User: What chemical problem does this site on an SGNH/GDSL hydrolase family protein from a Cytophagales bacterium pose for a nanobody?

Expert: It mixes acidic side chains, aromatic rings and polar loops, so a binder must cover greasy surfaces without stranding polar groups. Every structure and outcome here is computed, not measured.

User: The target is MIRLRLLLGCWLILNPTIAEPLRVLFVGNSLTYTHDLPGMLTQVAKAYGQEVDTECLCLPNYAVVDHLDFGPLEHKLLNEDWDYVVVQQGPSSQAEGFDLLLEAGEKIQAILASKDTQLVFFMVWPSRLYYHTFDGVVSHYGEAASACGADLVPVGIHWQDYQVEYDSWELYGPDGFHPSVAGSFLSVLCFIQFLWPTQDIRALAYFSYSKWVDKVTFQKIVKVVWEE

The starting nanobody is DVQLQESGGGSVQAGGSLTLSCTASGLTLDDPRMGWYRQAPGKERELIATIVIDDVIAYKDSVQGRFIITRDNTGDNTKSTVTLQMNRLKPEDTAVYYCNTREIYEGLITWGQGTRVTVSS

Co-folded model of the target and the binder:
Amino acid sequence: MIRLRLLLGCWLILNPTIAEPLRVLFVGNSLTYTHDLPGMLTQVAKAYGQEVDTECLCLPNYAVVDHLDFGPLEHKLLNEDWDYVVVQQGPSSQAEGFDLLLEAGEKIQAILASKDTQLVFFMVWPSRLYYHTFDGVVSHYGEAASACGADLVPVGIHWQDYQVEYDSWELYGPDGFHPSVAGSFLSVLCFIQFLWPTQDIRALAYFSYSKWVDKVTFQKIVKVVWEE
Amino acid sequence: DVQLQESGGGSVQAGGSLTLSCTASGLTLDDPRMGWYRQAPGKERELIATIVIDDVIAYKDSVQGRFIITRDNTGDNTKSTVTLQMNRLKPEDTAVYYCNTREIYEGLITWGQGTRVTVSS
């Protein structure tokens, strides 16, 4: 009788199980929901062969503590299974904004103590009018994430690098604060790099990104985002 | 640049009412998010009510149904006035009440000086 156990074992090893999509809860305001950044992440991830389900708990002008104080955030974190909760508020270049980031981060980590959910800070950008405050935005988001033991997606750093490299304001929409489609796309690639660190973000066909950015803009974005 | 003027604090018996007012002036952006916070002795400052553009209003559970925040929309756009009508006050509502503005475009938060509310049993 032929022993098929070795052949069957090789067959099972070569047939990977269907992995469940990552689940990411975005918690923020218009800097997140403009151009449907969470939905764009799902679509762009799929173009890279990756699966992520996203939901936005997003309200205009909310800080993260407002979602804790006035919404379903605690209930959702306790009663639903999320791989990541991504938090964003205003630029927070001032001490009060830093204190609110840290307070929210500490409270969310306490809620997550019995969960497998990871807290992530989405570092944003200041308006063009207040561009000189950018170092405060970077330091406060970075320091708050570090202090509460959260991960950080440093969108603001790559946003700043884009302006330095290209002398261009095209990541901003018409009001000089909310993102253009290109600004939201850059943010999505930062999240791709965070969620799948081995993904070469430069390796995407034109037809897969052309609905959001042209080829020149794509090449500019990946140059400042890709970390070798 | 942004100035906040708060008024309406004081002492009241339990079950009574007070109205707080906050005027933000020197605004450079469209209607900011305005909020009422309170800080009881020995406690952290807590957000209790907010109002934003498009009449997005939220309350902390401990004040829901007793406190009413409103905004005066009839002024010049460099000023914004909000009121907090506080009804059926409890001794637990004793605190210093602060108004603030949050200007999302600048990331700047401006605080009022605070107004004391004392509710005696």

Numbering runs sequentially along each chain, not by an antibody scheme. Substitutions are always in the binder, and the parent is the best design so far.

The first mutant combines arginine 33 to aspartate, tyrosine 59 to phenylalanine, arginine 102 to lysine and glycine 107 to aspartate. Both arginines form salt bridges with the target's Asp66, Tyr59 grazes its Phe70, and Gly107 has no steady contact. How do you rate the set?

Expert: Harmful, the predictions say, so the parent stays. No reliable pose emerges. Putting an acid where an arginine pairs with Asp66 could cause repulsion, but no single substitution can be blamed.

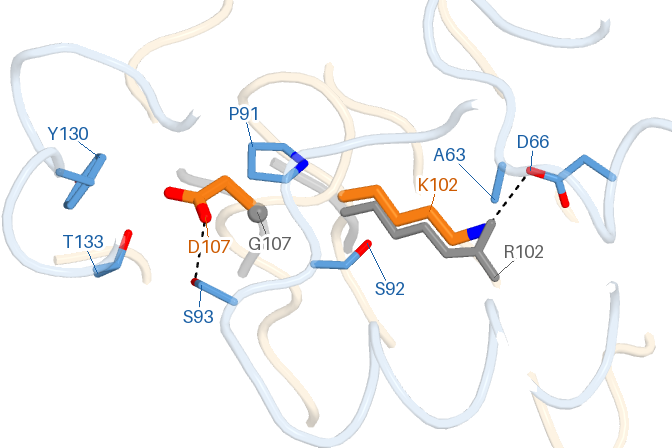
Glycine 107 to aspartate and arginine 102 to lysine near the target's Ala63, Asp66 and Ser93, with old side chains gray, new ones orange and target residues blue. In every panel, a dashed line is a polar contact in that particular model; some don't hold up in repeat predictions, and the text doesn't count them.

User: Tyr105, in CDR3, rests against the target's Phe177. Does tyrosine 105 to isoleucine gain or lose affinity?

Expert: Likely neither; predicted affinity holds, and tyrosine stays. Isoleucine touches the target's Ser127, Tyr130 and Phe177, suggesting that a nonaromatic hydrophobe can serve here.

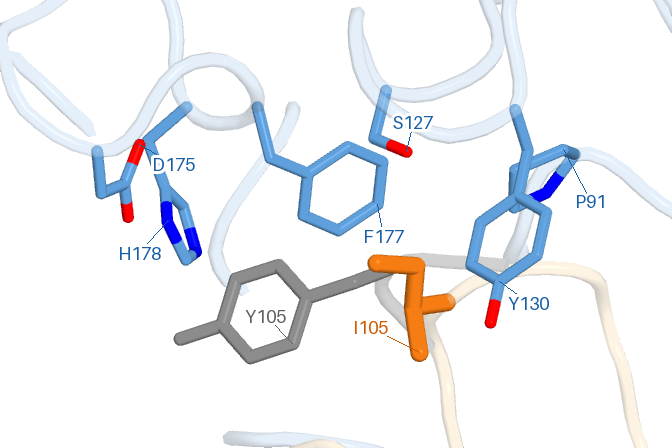
Tyrosine 105 to isoleucine, with the target's Ser127, Tyr130 and Phe177.

User: Leu29, in CDR1, has no steady target contact. How would you classify leucine 29 to valine?

Expert: Affinity-enhancing in the prediction, and it is carried forward. Valine makes no steady contact either, though the binder's Arg102 now meets the target's Ala63. Any benefit seems indirect.

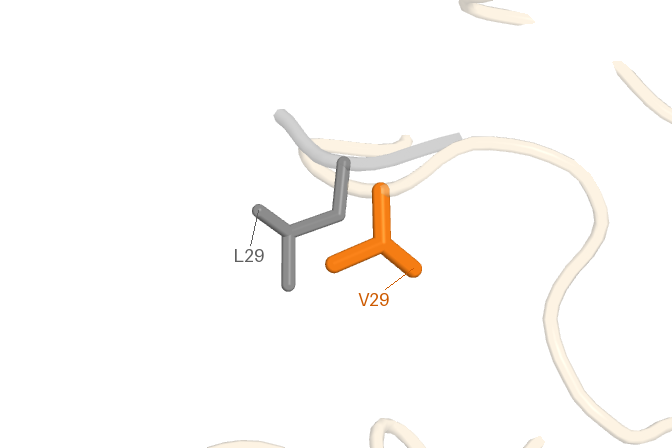
Leucine 29 to valine, with no target residue close enough to draw.

User: Tyr105 now lies against the target's Tyr130 and Phe177. Is binding worse after tyrosine 105 to aspartate?

Expert: Yes, it is predicted to be worse, and the substitution is dropped. The mutant has no dependable pose. A short, charged side chain is probably a poor partner for those rings.

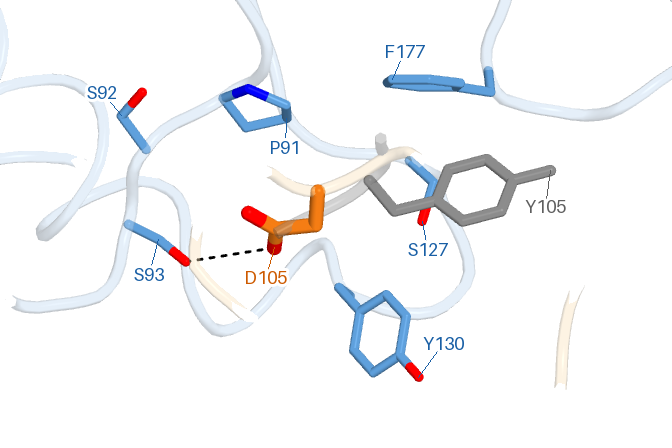
Tyrosine 105 to aspartate, with the target's Ser127, Tyr130 and Phe177.

User: Pro32, in CDR1, makes no lasting target contact. Does proline 32 to threonine give a stronger or weaker binder?

Expert: Stronger, as modelled, and this becomes the parent. Threonine also stays off the target, but the binder's Asp30 gains a backbone hydrogen bond to the target's Asn61, and its Ile53 reaches Pro60. Contacts from Arg102 to the target's Ala63 and Glu106 to its Tyr130 lapse. Removing proline's constraint may let the loop settle differently.

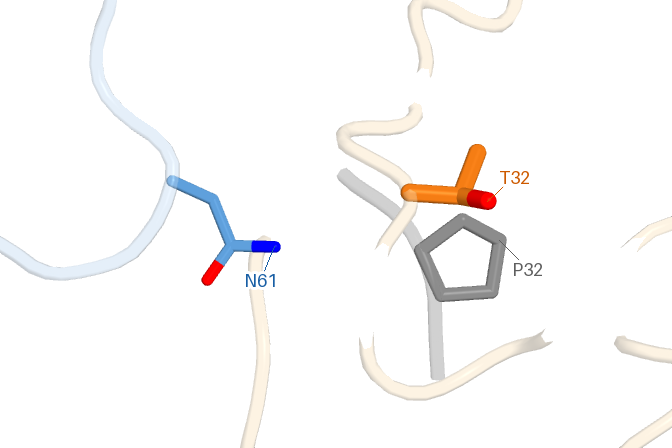
Proline 32 to threonine, with the target's Asn61.

User: Ala58, in CDR2, sits against the target's Phe70. How do you rate alanine 58 to leucine?

Expert: Very harmful, by prediction, so alanine stays. The complex has no trustworthy pose, perhaps because leucine is too bulky for the space beside Phe70.

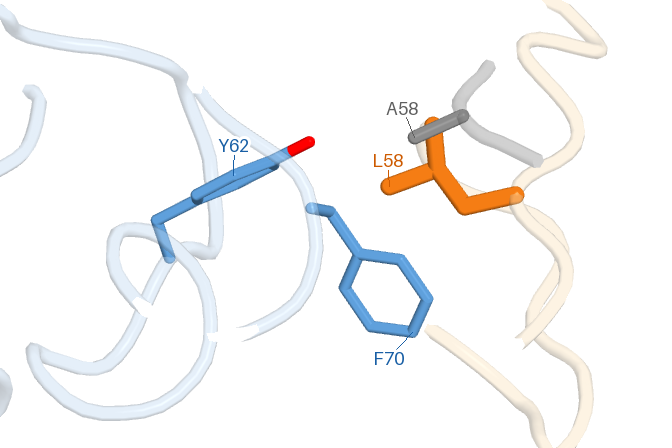
Alanine 58 to leucine, with the target's Tyr62 and Phe70.

User: Arg33, in CDR1, forms a salt bridge with the target's Asp66. Does arginine 33 to glutamine gain or lose affinity?

Expert: It is expected to lose a great deal, and arginine stays. Glutamine only brushes the target's Asn61, Tyr62 and Asp66. The binder's Asp30 and Glu106 lose hydrogen bonds, and its Ile53 leaves Pro60, despite added contact with the target's Tyr130. The charge pair probably anchors the surrounding interface.

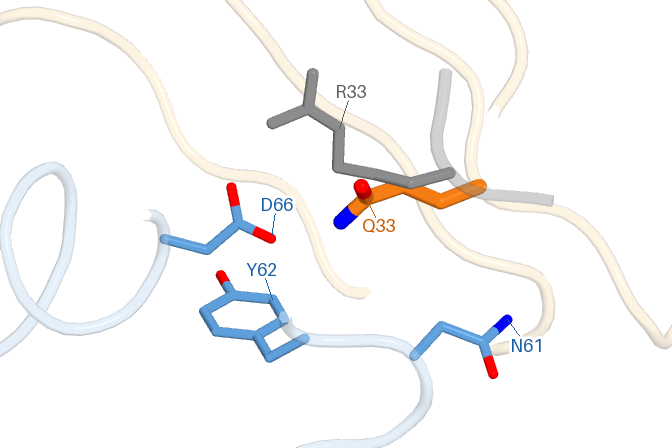
Arginine 33 to glutamine, with the target's Asn61, Tyr62 and Asp66.

User: Glu106, in CDR3, hydrogen-bonds to the target's Ser93 and touches its Gln94. How would you classify glutamate 106 to leucine?

Expert: Strongly affinity-enhancing, as computed, and it is kept. Leucine gives up the hydrogen bond but lies against the target's Gln94 and Tyr130. The binder's Tyr105 also meets Tyr130, and Arg102 bonds to the backbone of the target's Asn61, while Ile53 loses its Pro60 contact. Covering the ring with a hydrophobe plausibly outweighs the lost bond.

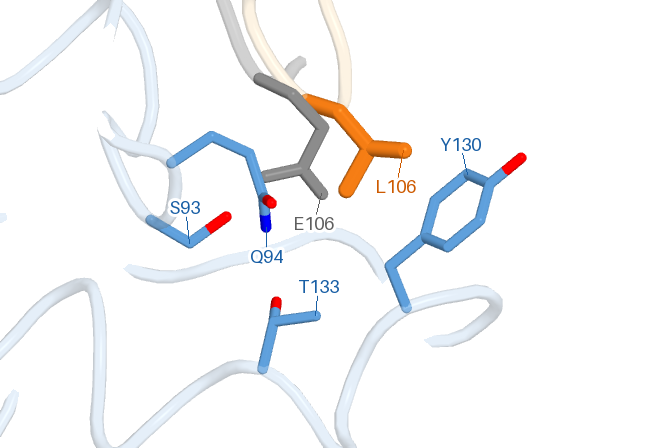
Glutamate 106 to leucine, with the target's Ser93, Gln94 and Tyr130.

User: Next come aspartate 31 to isoleucine, isoleucine 104 to glutamate, glycine 107 to leucine and isoleucine 109 to serine, together. Asp31 has no steady contact, Ile104 touches the target's Asn61 and Phe177, Gly107 skims its Glu96, and Ile109 leans on Glu96. Is this a worse binder?

Expert: No, it is predicted to bind better, and all four are carried forward. Ile31 grazes the target's Asn61. Glu104 keeps the old contacts and adds a hydrogen bond to Asn61's backbone. Leu107 nestles among the target's Gln89, Ser92, Gly97 and Leu100, while Ser109 bonds to Glu96 through backbone and side chain. The binder's Ile53 regains Pro60. Both filled space and new hydrogen bonds could help, but the credit cannot be divided.

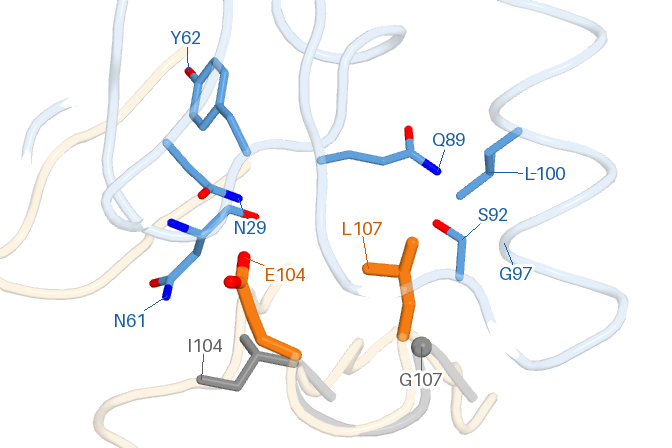
Isoleucine 104 to glutamate and glycine 107 to leucine, with the target's Asn61, Gln89, Ser92, Gly97 and Leu100.

User: With Leu107 among the target's Gln89, Ser92, Gly97 and Leu100, is leucine 107 to tyrosine stronger or weaker?

Expert: Weaker, in the prediction, so leucine stays. Tyrosine touches the target's Ala63, Gln89 and Gly90 and bonds to Ala63's backbone, but leaves Ser92, Gly97 and Leu100. The binder also loses Arg102's bond to Asn61 and Ile53's contact with Pro60. The ring seems to fit this hollow less well.

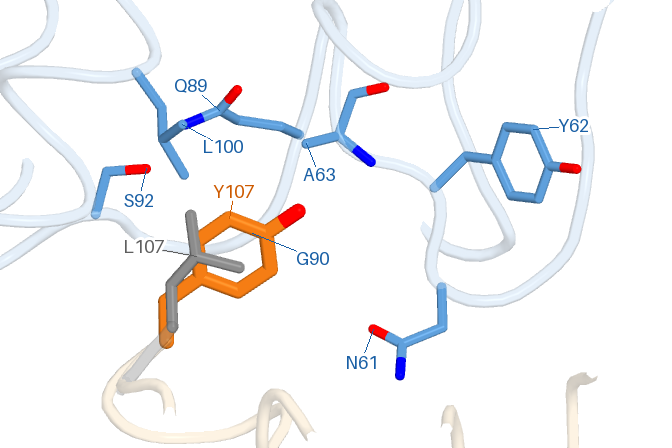
Leucine 107 to tyrosine, with the target's Ala63, Gln89, Gly90 and Leu100.

User: Ile31, in CDR1, only grazes the target's Asn61. How do you rate isoleucine 31 to serine?

Expert: Neutral, the predictions suggest, and the parent stands. Ser31 makes a backbone hydrogen bond to Asn61, while the binder's Ile53 slips off Pro60, perhaps an even trade.

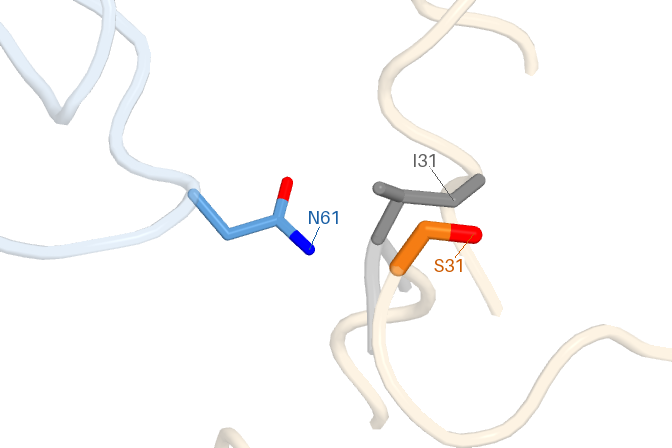
Isoleucine 31 to serine, with the target's Asn61.

User: Ala58 still sits against the target's Phe70. In this parent, does alanine 58 to leucine gain or lose affinity?

Expert: It is predicted to lose affinity, and alanine stays. Leucine touches the target's Tyr62 instead of Phe70. The binder's Arg33 picks up Asn61, and its Ile53 loses Pro60. This again suggests too little room beside Phe70.

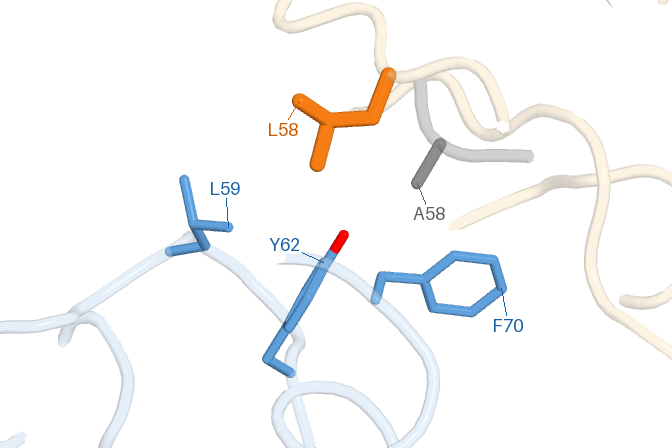
Alanine 58 to leucine, with the target's Leu59, Tyr62 and Phe70.

User: Tyr105 contacts the target's Ser127, Tyr130 and Phe177. How would you classify tyrosine 105 to glutamine?

Expert: Affinity-reducing, as modelled, so it is not kept. Glutamine retains those neighbors and adds a hydrogen bond to Ser127, though the binder's Leu107 loses touch with Gly97. Since isoleucine is tolerated and aspartate is not, hydrophobic surface appears to matter most here.

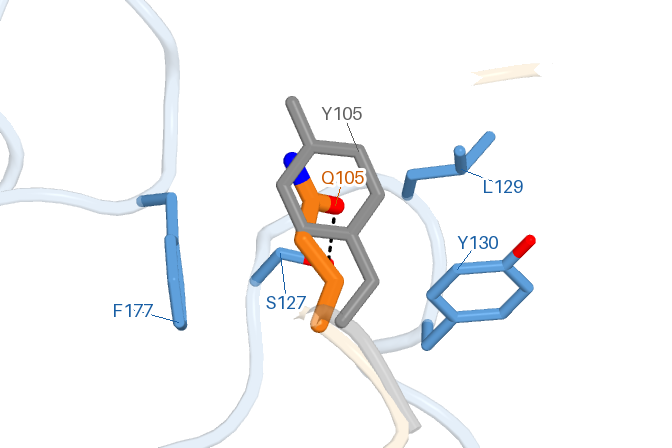
Tyrosine 105 to glutamine, with the target's Ser127, Tyr130 and Phe177.

User: Leu107 still meets the target's Gln89, Ser92, Gly97 and Leu100. Is binding worse after leucine 107 to glutamine?

Expert: Yes, predicted binding is worse, and leucine remains. Glutamine touches the target's Gln89 and Gly90 and bonds to Gly90's backbone. As with tyrosine, contacts with Ser92, Gly97 and Leu100 vanish, along with the Arg102 bond to Asn61 and the Ile53 contact with Pro60. A polar tip may draw the side chain out of leucine's niche.

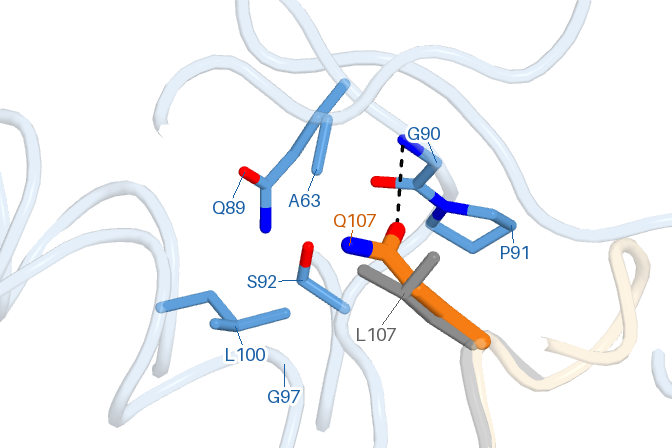
Leucine 107 to glutamine, with the target's Gln89, Gly90, Gly97 and Leu100.

User: Ile31 just brushes the target's Asn61. Is isoleucine 31 to valine stronger or weaker?

Expert: Neither; it is computed to be about on par, and isoleucine stays. Valine brushes Asn61 too, while the binder's Glu104 loses its packing against that residue. Position 31 seems peripheral.

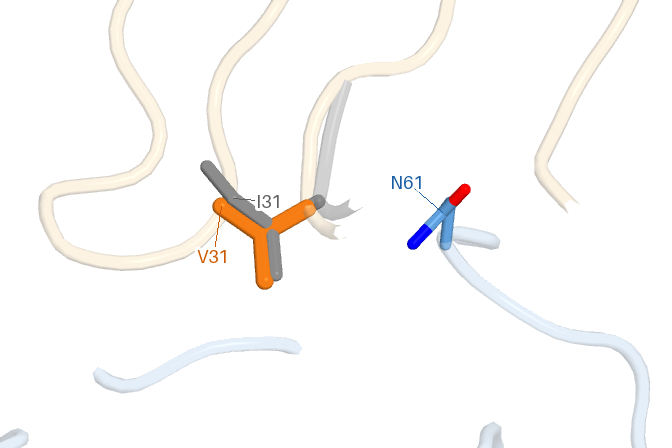
Isoleucine 31 to valine, with the target's Asn61.

User: Which design is best overall?

Expert: The one carrying Val29, Ile31, Thr32, Glu104, Leu106, Leu107 and Ser109. It has a confidently modelled interface and is predicted to bind far better than the start.

Its sequence is DVQLQESGGGSVQAGGSLTLSCTASGLTVDITRMGWYRQAPGKERELIATIVIDDVIAYKDSVQGRFIITRDNTGDNTKSTVTLQMNRLKPEDTAVYYCNTREEYLLLSTWGQGTRVTVSS

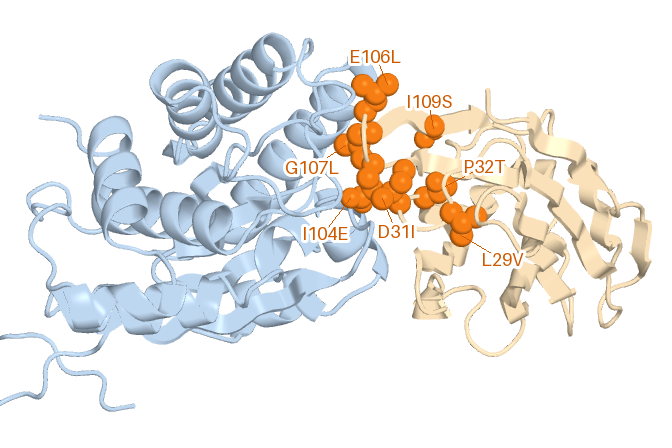
The whole final complex, with the target pale blue, the binder pale orange and side chains that differ from the start as orange spheres.

User: What does this target want from a binder?

Expert: The predictions favor positive charge facing its Asp66, supplied by Arg33 and Arg102, although only position 33 is varied alone. They favor small Ala58 alongside Leu47 and Thr50 at the target's Phe70. In CDR3 they favor hydrophobes: tyrosine or isoleucine at 105 against the target's Tyr130 and Phe177, leucine at 106 against its Gln94 and Tyr130, and leucine at 107 reaching its Gly97 and Leu100.

Hydrogen bonds to the target's Asn61 and Glu96 complete the interface, with the value of the binder's Glu104 and Ser109 not isolated. Valine at 29 and threonine at 32 appear to help indirectly, and position 31 is tolerant.

The predictions argue against removing the charge at 33, adding bulk at 58, placing aspartate or glutamine at 105, or trading leucine at 107 for tyrosine or glutamine, even when the swap brings a new hydrogen bond.